How can a small protein grip a surface where charged groups, well solvated by water, are interspersed with nonpolar ones? This site on a ketosteroid isomerase-like protein from Arthrobacter sets a helix rich in carboxylates beside a strand of mixed character, and a binder must compensate for the water it displaces from both.

The target sequence is: MDFDTVLAQYHEALDTFARGDARDIKRLYSHGRDIVLANPFGPAVRGWADVEERTDFAVAHFRDGECRSFDSLYRLVSADTAVIHEVEHWKAKVSGRAEASPFILRVTTVFRREDGTWHVALRHADPISSPDDNGPLRGGRA

The starting design, an 89-residue minibinder, is: MRELTESERRAAARAAAYRRAMYRLLKRVFGLSEDEIEERFGFVALYRSPKSGRYYAVYVSRGLLYSVRAPSEEELERRLREAIERARR

The predicted pose of the binder on its target:
Amino acid sequence: MDFDTVLAQYHEALDTFARGDARDIKRLYSHGRDIVLANPFGPAVRGWADVEERTDFAVAHFRDGECRSFDSLYRLVSADTAVIHEVEHWKAKVSGRAEASPFILRVTTVFRREDGTWHVALRHADPISSPDDNGPLRGGRA
Amino acid sequence: MRELTESERRAAARAAAYRRAMYRLLKRVFGLSEDEIEERFGFVALYRSPKSGRYYAVYVSRGLLYSVRAPSEEELERRLREAIERARR
């Protein structure tokens, strides 16, 4: 299966995740001991057991949502490794909120090929704040 | 050159149908000719997920994969227009 097909499946899995279902994203993850998930719900975790637990924790906070679109910014694909950097545009009810809210994640994903199949080996996803809120890094100008 | 399995033939037929659907959308919504589509885009696909009923548009431009999804064709067209405009900024 070529990489772009797996990347499209990854995007679909995140859309499903926004509605409280982690089955597809778990299937796309490598189940190795060295994989990493760093999402907004806590410190980075390593290894499938902890990644699965963090994924289950995170998905429990999402209802009635969608991951609407992906803006690709960087792509490096080698024989057995791929690195993608994207901006993800979400809208979902998070942490029991009554109304769905939009939010944007800046995401680096590393994929690796295992026995001919591409799997997620690392996902680092952080929310993007407004440029006006970046303070020290931006010098405070709008 | 080996012959395709029946499974591979079905997959190829689906891919061709998805490509044709995206070409129709790009022509209708963006006014693009087939030559412009082929020059600007590599892989393209438009499909409706049988599982969720949602519409998915996927395209490769300048070696990067982009995707947009929506609950209806009308909303997909709007979101796709917005995504393409963001990429130009």

All structures here are computed, and every effect on binding is an estimate that no experiment has checked. Each design makes one substitution in the template, meaning the best binder so far.

Binder Tyr66, on strand 3, rests against target Asp71 and Ser72. Does Y66F improve or worsen binding?

It worsens predicted binding, and the starting design remains the template. The variant cannot be placed reliably on the target. Since only a hydroxyl is removed, that group may suit these polar neighbors, although no hydrogen bond from it is seen.

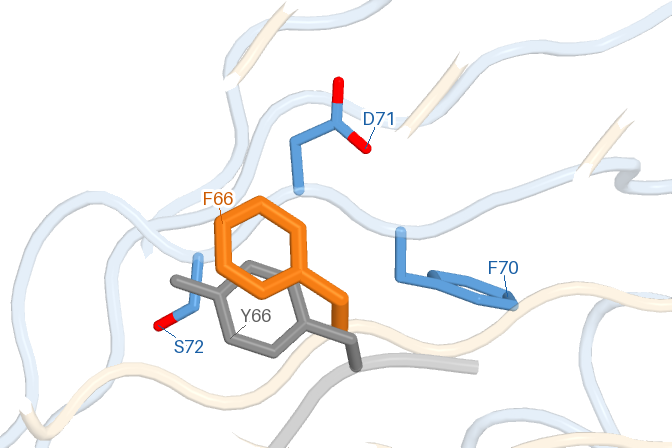
Y66F beside target Phe70, Asp71 and Ser72, with the old side chain gray, the new one orange and target residues blue. Each close-up shows one of several predicted models, with close polar atoms joined by dashes; the text counts only contacts that most of the models share.

On strand 2, binder Tyr56 lies against target Glu12 and hydrogen-bonds to Asp15. What happens when the binder carries Y56M?

Predicted binding stays about level, and the substitution is not kept. Methionine only grazes Glu12, and binder Arg69 loses its contact with target Phe70. The contacts do not explain why these losses cost so little.

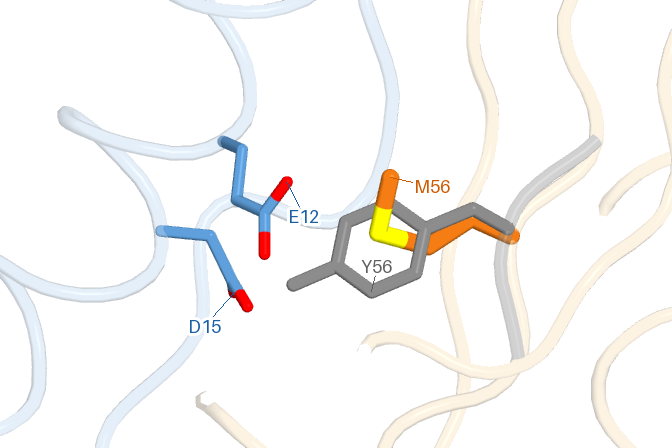
Y56M with target Glu12 and Asp15.

Binder Arg69, on strand 3, touches target His11, Asp15, Cys67, Arg68 and Phe70, and hydrogen-bonds to the backbones of Cys67 and Arg68. Does R69S make the association less stable?

No, the modeled association becomes far more stable, and this design becomes the template. Serine keeps both hydrogen bonds while shedding the packing. Meanwhile binder Tyr56 settles against target Asp15, binder Ser67 against target His11, and the backbone of binder Gly63 bonds to target Arg75. The bulky arginine may have been keeping its neighbors from seating on the target helix.

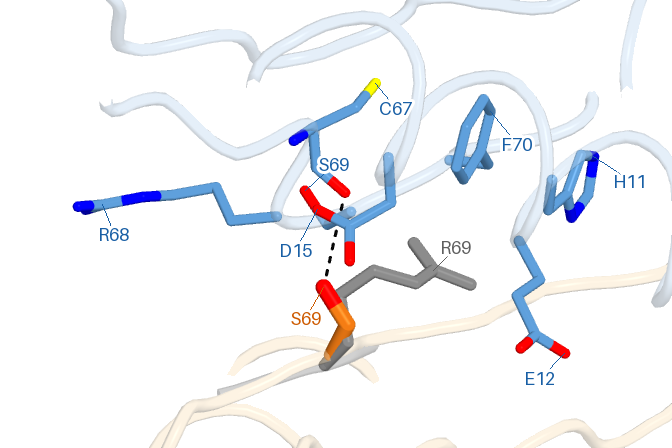
R69S among target His11, Asp15, Cys67, Arg68 and Phe70.

From helix 3, binder Arg79 forms a salt bridge with target Glu66 but also lies against the like-charged target Arg68. Would swapping in R79S be an upgrade?

No, the prediction is more of a wash, and the template stands. The binder docks differently, with no lasting contact from the serine. Losing an attraction and a repulsion together might balance out, but the changed pose makes that uncertain.

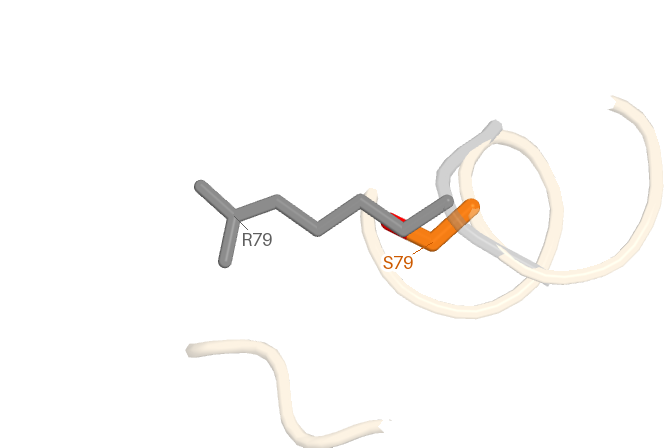
R79S with the two binders overlaid and no target residue near enough to draw.

Binder Lys51, in a loop, pairs with target Asp24 while sitting near the positive target Arg27. Does the K51F variant lose affinity?

No, predicted affinity is preserved, though the template is unchanged. Phenylalanine finds no steady partner, and the bond from binder Gly63 to target Arg75 disappears. The salt bridge seems worth little, perhaps because the nearby arginine offsets it.

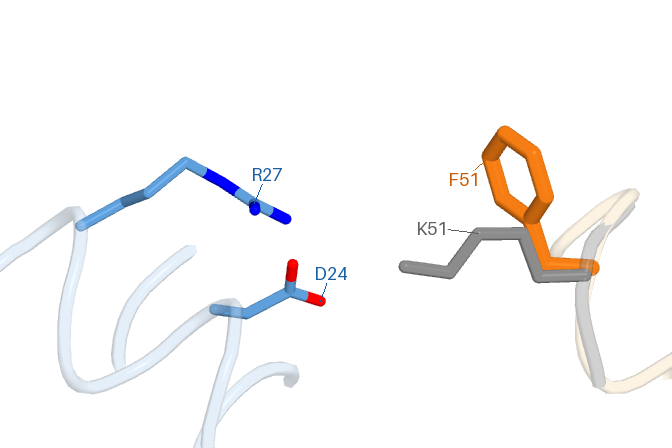
K51F with target Asp24 and Arg27.

Binder Val68, on strand 3, only brushes target Arg68 and Ser69. Can you tell whether V68M improves or worsens binding?

It worsens predicted binding greatly, so valine stays. The binder takes another pose, in which methionine has no stable hold on the target. Valine's β-branched shape favors strands, so it may support the pairing with the target strand despite touching so little.

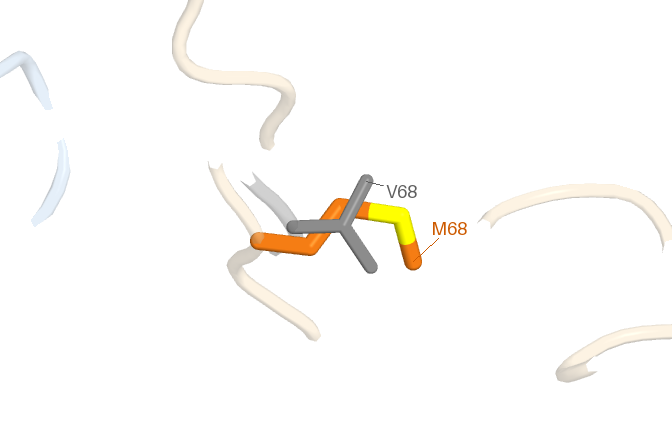
V68M in overlaid binders, with no target residue in drawing range.

Binder Ser69 hydrogen-bonds to the backbones of target Cys67 and Arg68. What becomes of binding with S69E?

It probably stays level, according to the model, and serine is retained. The binder adopts a different pose in which glutamate makes no persistent contact, so this result does not show that glutamate fits the site serine occupies.

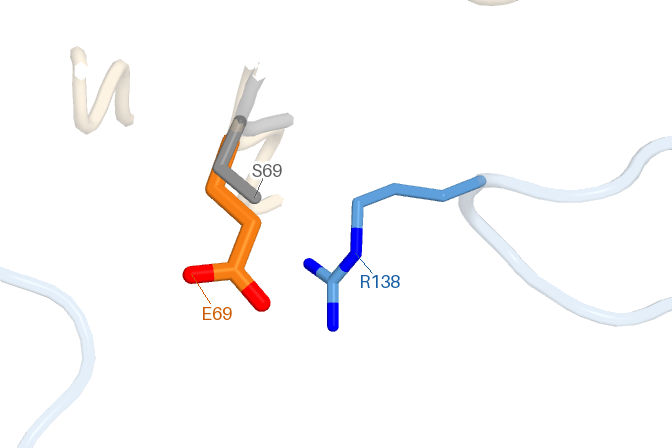
S69E in overlaid binders, with target Arg138.

Consider again binder Val68 and its light touch on target Arg68 and Ser69. Does V68A make the association less stable?

Yes, the computed association is less stable, and the design is set aside. The pose changes, and alanine makes no steady contact. With both a longer and a shorter side chain faring worse, valine's shape and strand preference look more relevant than size alone.

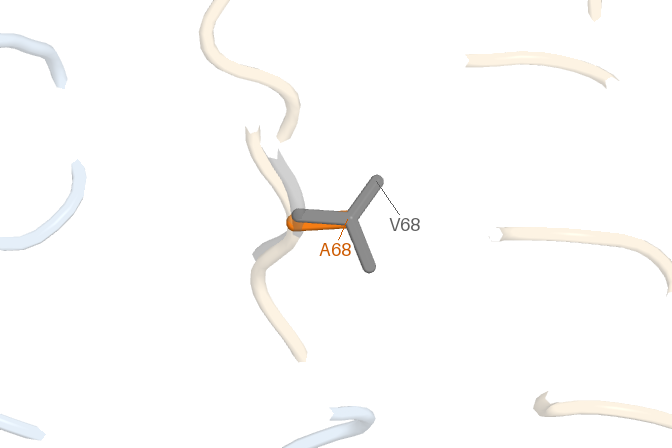
V68A in overlaid binders, with no target residue close enough to show.

On strand 3, binder Ser67 touches and hydrogen-bonds to target His11, while its backbone pairs with that of target Phe70. Suppose someone swaps in S67L. Is that an upgrade?

No, it is a large predicted downgrade, and serine stays. Leucine keeps the backbone bond and packs against target Ala8, His11 and Phe70, but loses the hydrogen bond to histidine. The added nonpolar contact probably cannot repay the loss of a polar partner, and the bulk may crowd the helix.

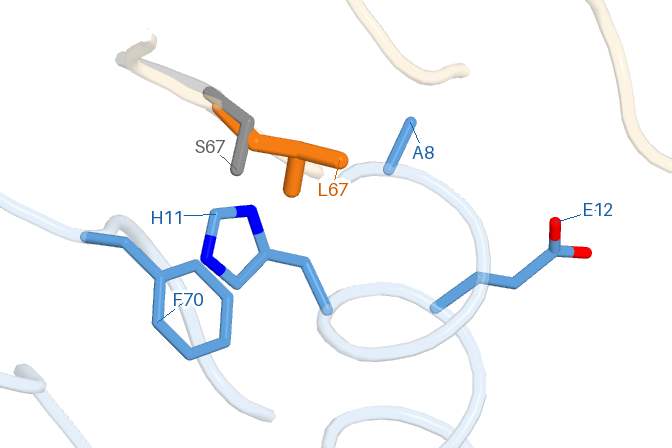
S67L among target Ala8, His11, Glu12 and Phe70.

Binder Lys51 still bridges to target Asp24, close to target Arg27. Does the K51N variant lose affinity?

No, modeled affinity holds about steady, and the template stays as it is. Asparagine makes no lasting target contact. An aromatic ring and a small amide are both tolerated here, which suggests that this loop position contributes little.

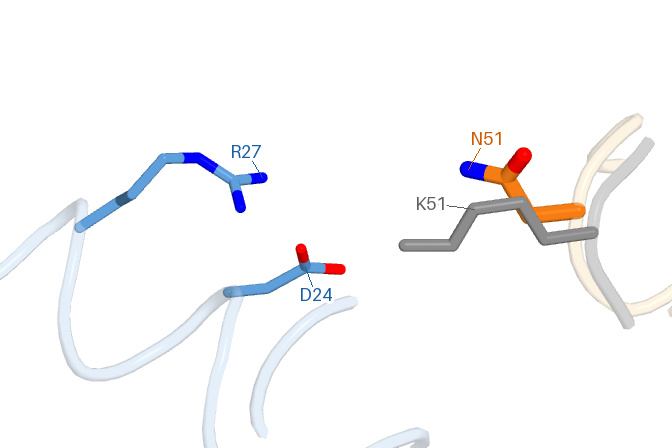
K51N with target Asp24 and Arg27.

Binder Val58, on strand 2, sits against target Ala8. Does V58N improve or worsen binding?

It worsens predicted binding sharply and is not adopted. No dependable pose emerges. Asparagine is close to valine in size, but its amide would face a methyl group that offers no hydrogen bond, and it also favors strands less. Either could account for the loss.

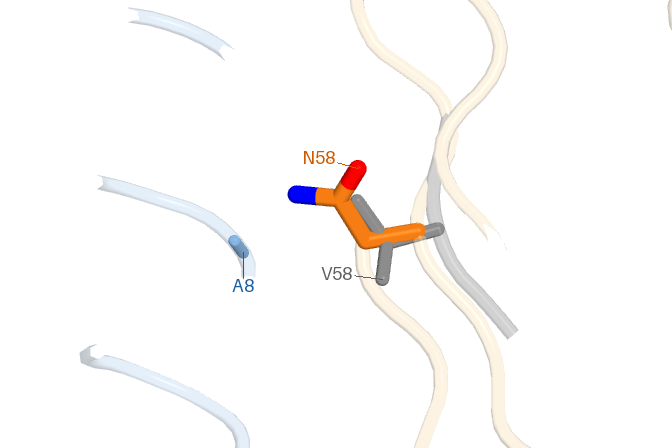
V58N overlaid on the template's pose, beside target Ala8.

Binder Tyr56 now lies against both target Glu12 and Asp15, hydrogen-bonding to the latter. What happens to binding with Y56K?

It is predicted to deteriorate severely, so tyrosine remains. Lysine touches Glu12 and forms a salt bridge with Asp15, and binder Arg54 gains contact with that aspartate too. Charge complementarity is evidently not enough. Lysine may cost more to desolvate than tyrosine or methionine, although methionine was tried on an earlier template.

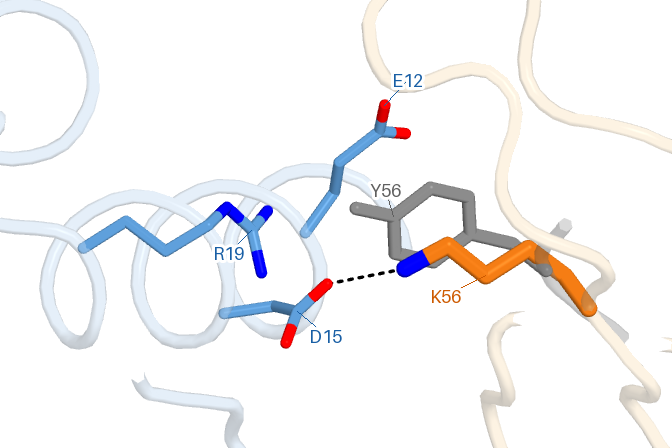
Y56K with target Glu12, Asp15 and Arg19.

Binder Arg54, on strand 2, forms salt bridges with target Asp15 and Glu66, near the like charge of target Arg19. Does R54W destabilize the association?

No, computed stability is about the same, and arginine is kept. Tryptophan has no steady contact, and the binder sits differently on the target. That rearrangement makes it hard to judge what the salt bridges are worth in the original pose.

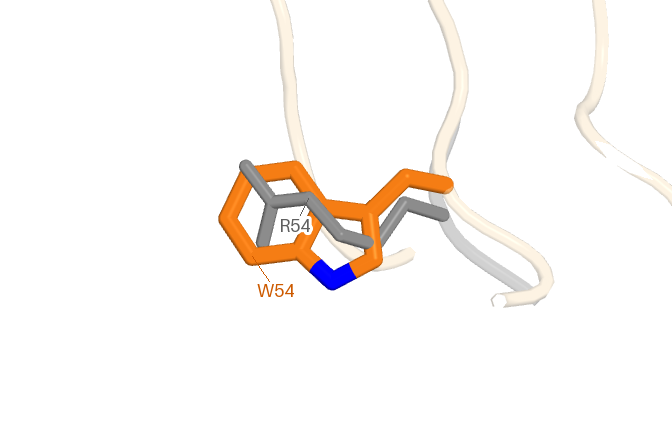
R54W in overlaid binders, with no target residue near enough to draw.

Binder Ser7, on helix 1, has no steady contact with the target. Would S7E be an upgrade for binding?

Yes, it is a predicted upgrade, and it joins R69S in the template. Glutamate makes no steady contact either, while the links from binder Lys51 to target Asp24 and from binder Gly63 to target Arg75 are lost. These contacts do not explain the gain. Glutamate's greater preference for helices might steady the binder's own fold.

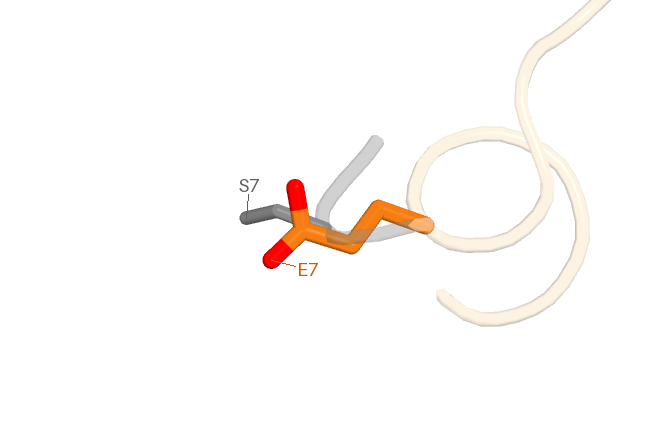
S7E, with no target residue in drawing range.

Binder Tyr56 keeps its packing against target Glu12 and Asp15 and its hydrogen bond to Asp15. Does the Y56H variant lose affinity?

Yes, much of the predicted affinity is lost, and the template stands. The pose shifts, and histidine touches only Glu12. Its shorter ring may fail to reach Asp15, but methionine lost that contact without penalty while binder Arg69 was present. Either histidine's polarity also matters, or tyrosine matters more once that arginine is gone.

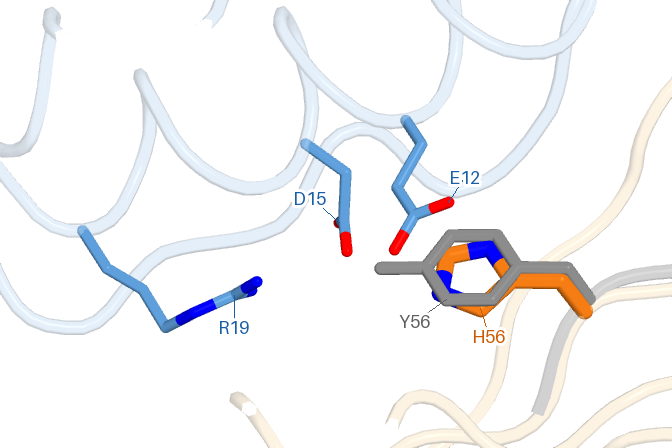
Y56H with target Glu12, Asp15 and Arg19.

Binder Leu65, on strand 3, nestles against target Asp4 and Leu7. Can you tell whether L65F improves or worsens binding?

It does neither in the model, so leucine stays. Phenylalanine keeps those contacts, reaches target Ala8 and His11, and makes a backbone bond with target Ser72. Binder Lys51 and Gly63 regain their links to the target, while binder Tyr66 loses contact with Ser72. There appears to be room for a larger hydrophobic group, but little reward.

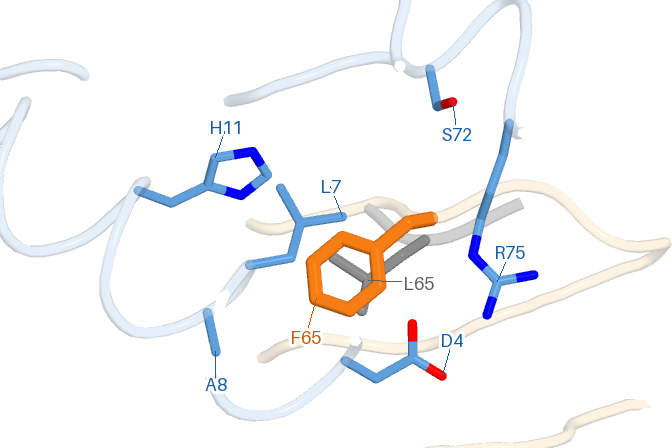
L65F among target Asp4, Leu7, Ala8, His11, Ser72 and Arg75.

Binder Val44, on strand 1, makes no lasting target contact. What happens when the binder carries V44K?

Binding is expected to deteriorate, and the substitution is dropped. Yet lysine lies against target Asp4 and forms a salt bridge with it, binder Lys51 again pairs with target Asp24, and binder Arg86 touches target His89. These gains do not explain the result. Replacing valine may weaken the binder's own sheet.

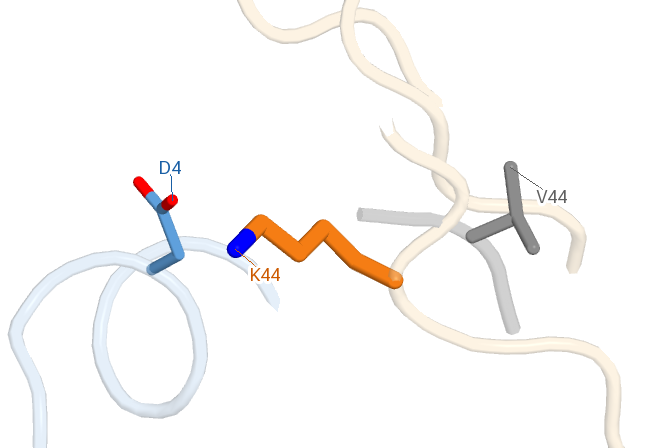
V44K beside target Asp4.

Binder Leu64, on strand 3, lies across target Ser72, Leu73, Tyr74 and Arg75. Does L64F make the association less stable?

Yes, the predicted association is far less stable, and leucine is retained. The variant has no reliable placement on the target. A broad, rigid ring may not fit a surface that leucine matches closely.

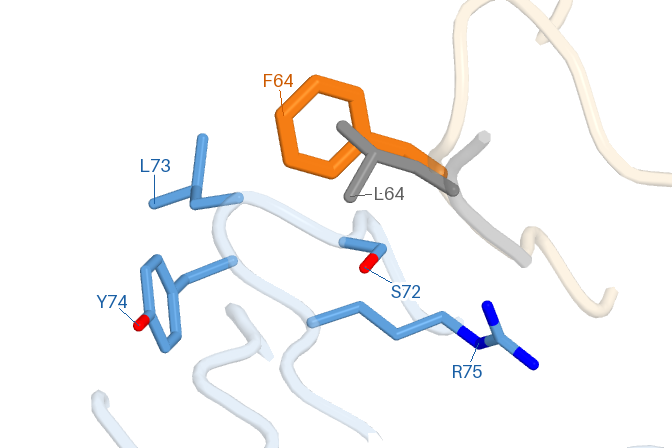
L64F overlaid on the template's pose, with target Ser72, Leu73, Tyr74 and Arg75.

Binder Ser67 still touches and hydrogen-bonds to target His11 and pairs with the backbone of target Phe70. Suppose someone swaps in S67T. Is that an upgrade?

No, it is predicted to be a wash, and the template is unchanged. Threonine preserves those interactions and adds packing against Phe70, while binder Lys51 regains its bridge to target Asp24. Set beside leucine, this suggests that the position favors a small side chain with a hydroxyl.

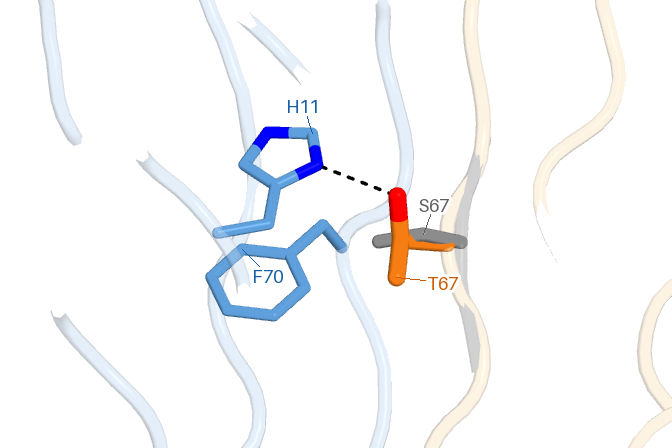
S67T with target His11 and Phe70.

The best design carries R69S and S7E, and is predicted to bind far better than the start, with a confidently modeled interface. Its sequence is: MRELTEEERRAAARAAAYRRAMYRLLKRVFGLSEDEIEERFGFVALYRSPKSGRYYAVYVSRGLLYSVSAPSEEELERRLREAIERARR

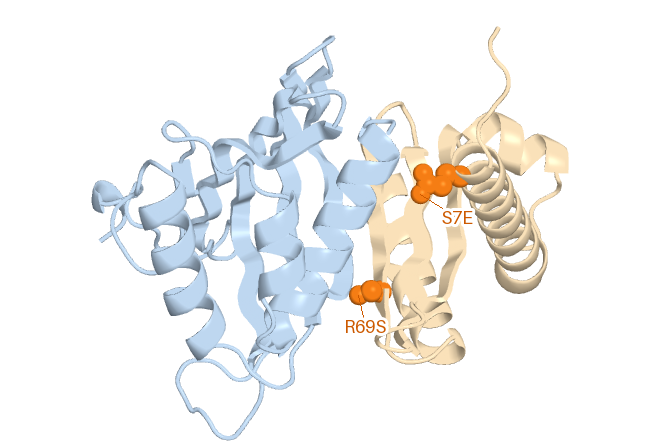
The final complex, with the target pale blue, the binder pale orange and the side chains changed by S7E and R69S as orange spheres.

The predictions favor a binder whose strand 3 pairs with the target backbone at Arg68 and Phe70. Along that binder strand they prefer leucine at 64, leucine or phenylalanine at 65, tyrosine at 66, serine or threonine at 67 to bond with target His11, valine at 68, and a small serine over arginine at 69. Against the target helix, they favor nonpolar binder Val58 on target Ala8 and binder Tyr56 across target Glu12 and Asp15. Away from the interface, glutamate is preferred to serine at binder position 7.

In the binder, the models argue against a ring at 64, nonpolar bulk at 67, an amide at 58, and lysine or histidine at 56. They also give little reason to chase salt bridges on this charged surface: removing those at binder positions 51, 54 or 79 leaves predicted binding level, sometimes in another pose, while the lysines that create new ones at 44 and 56 make it worse.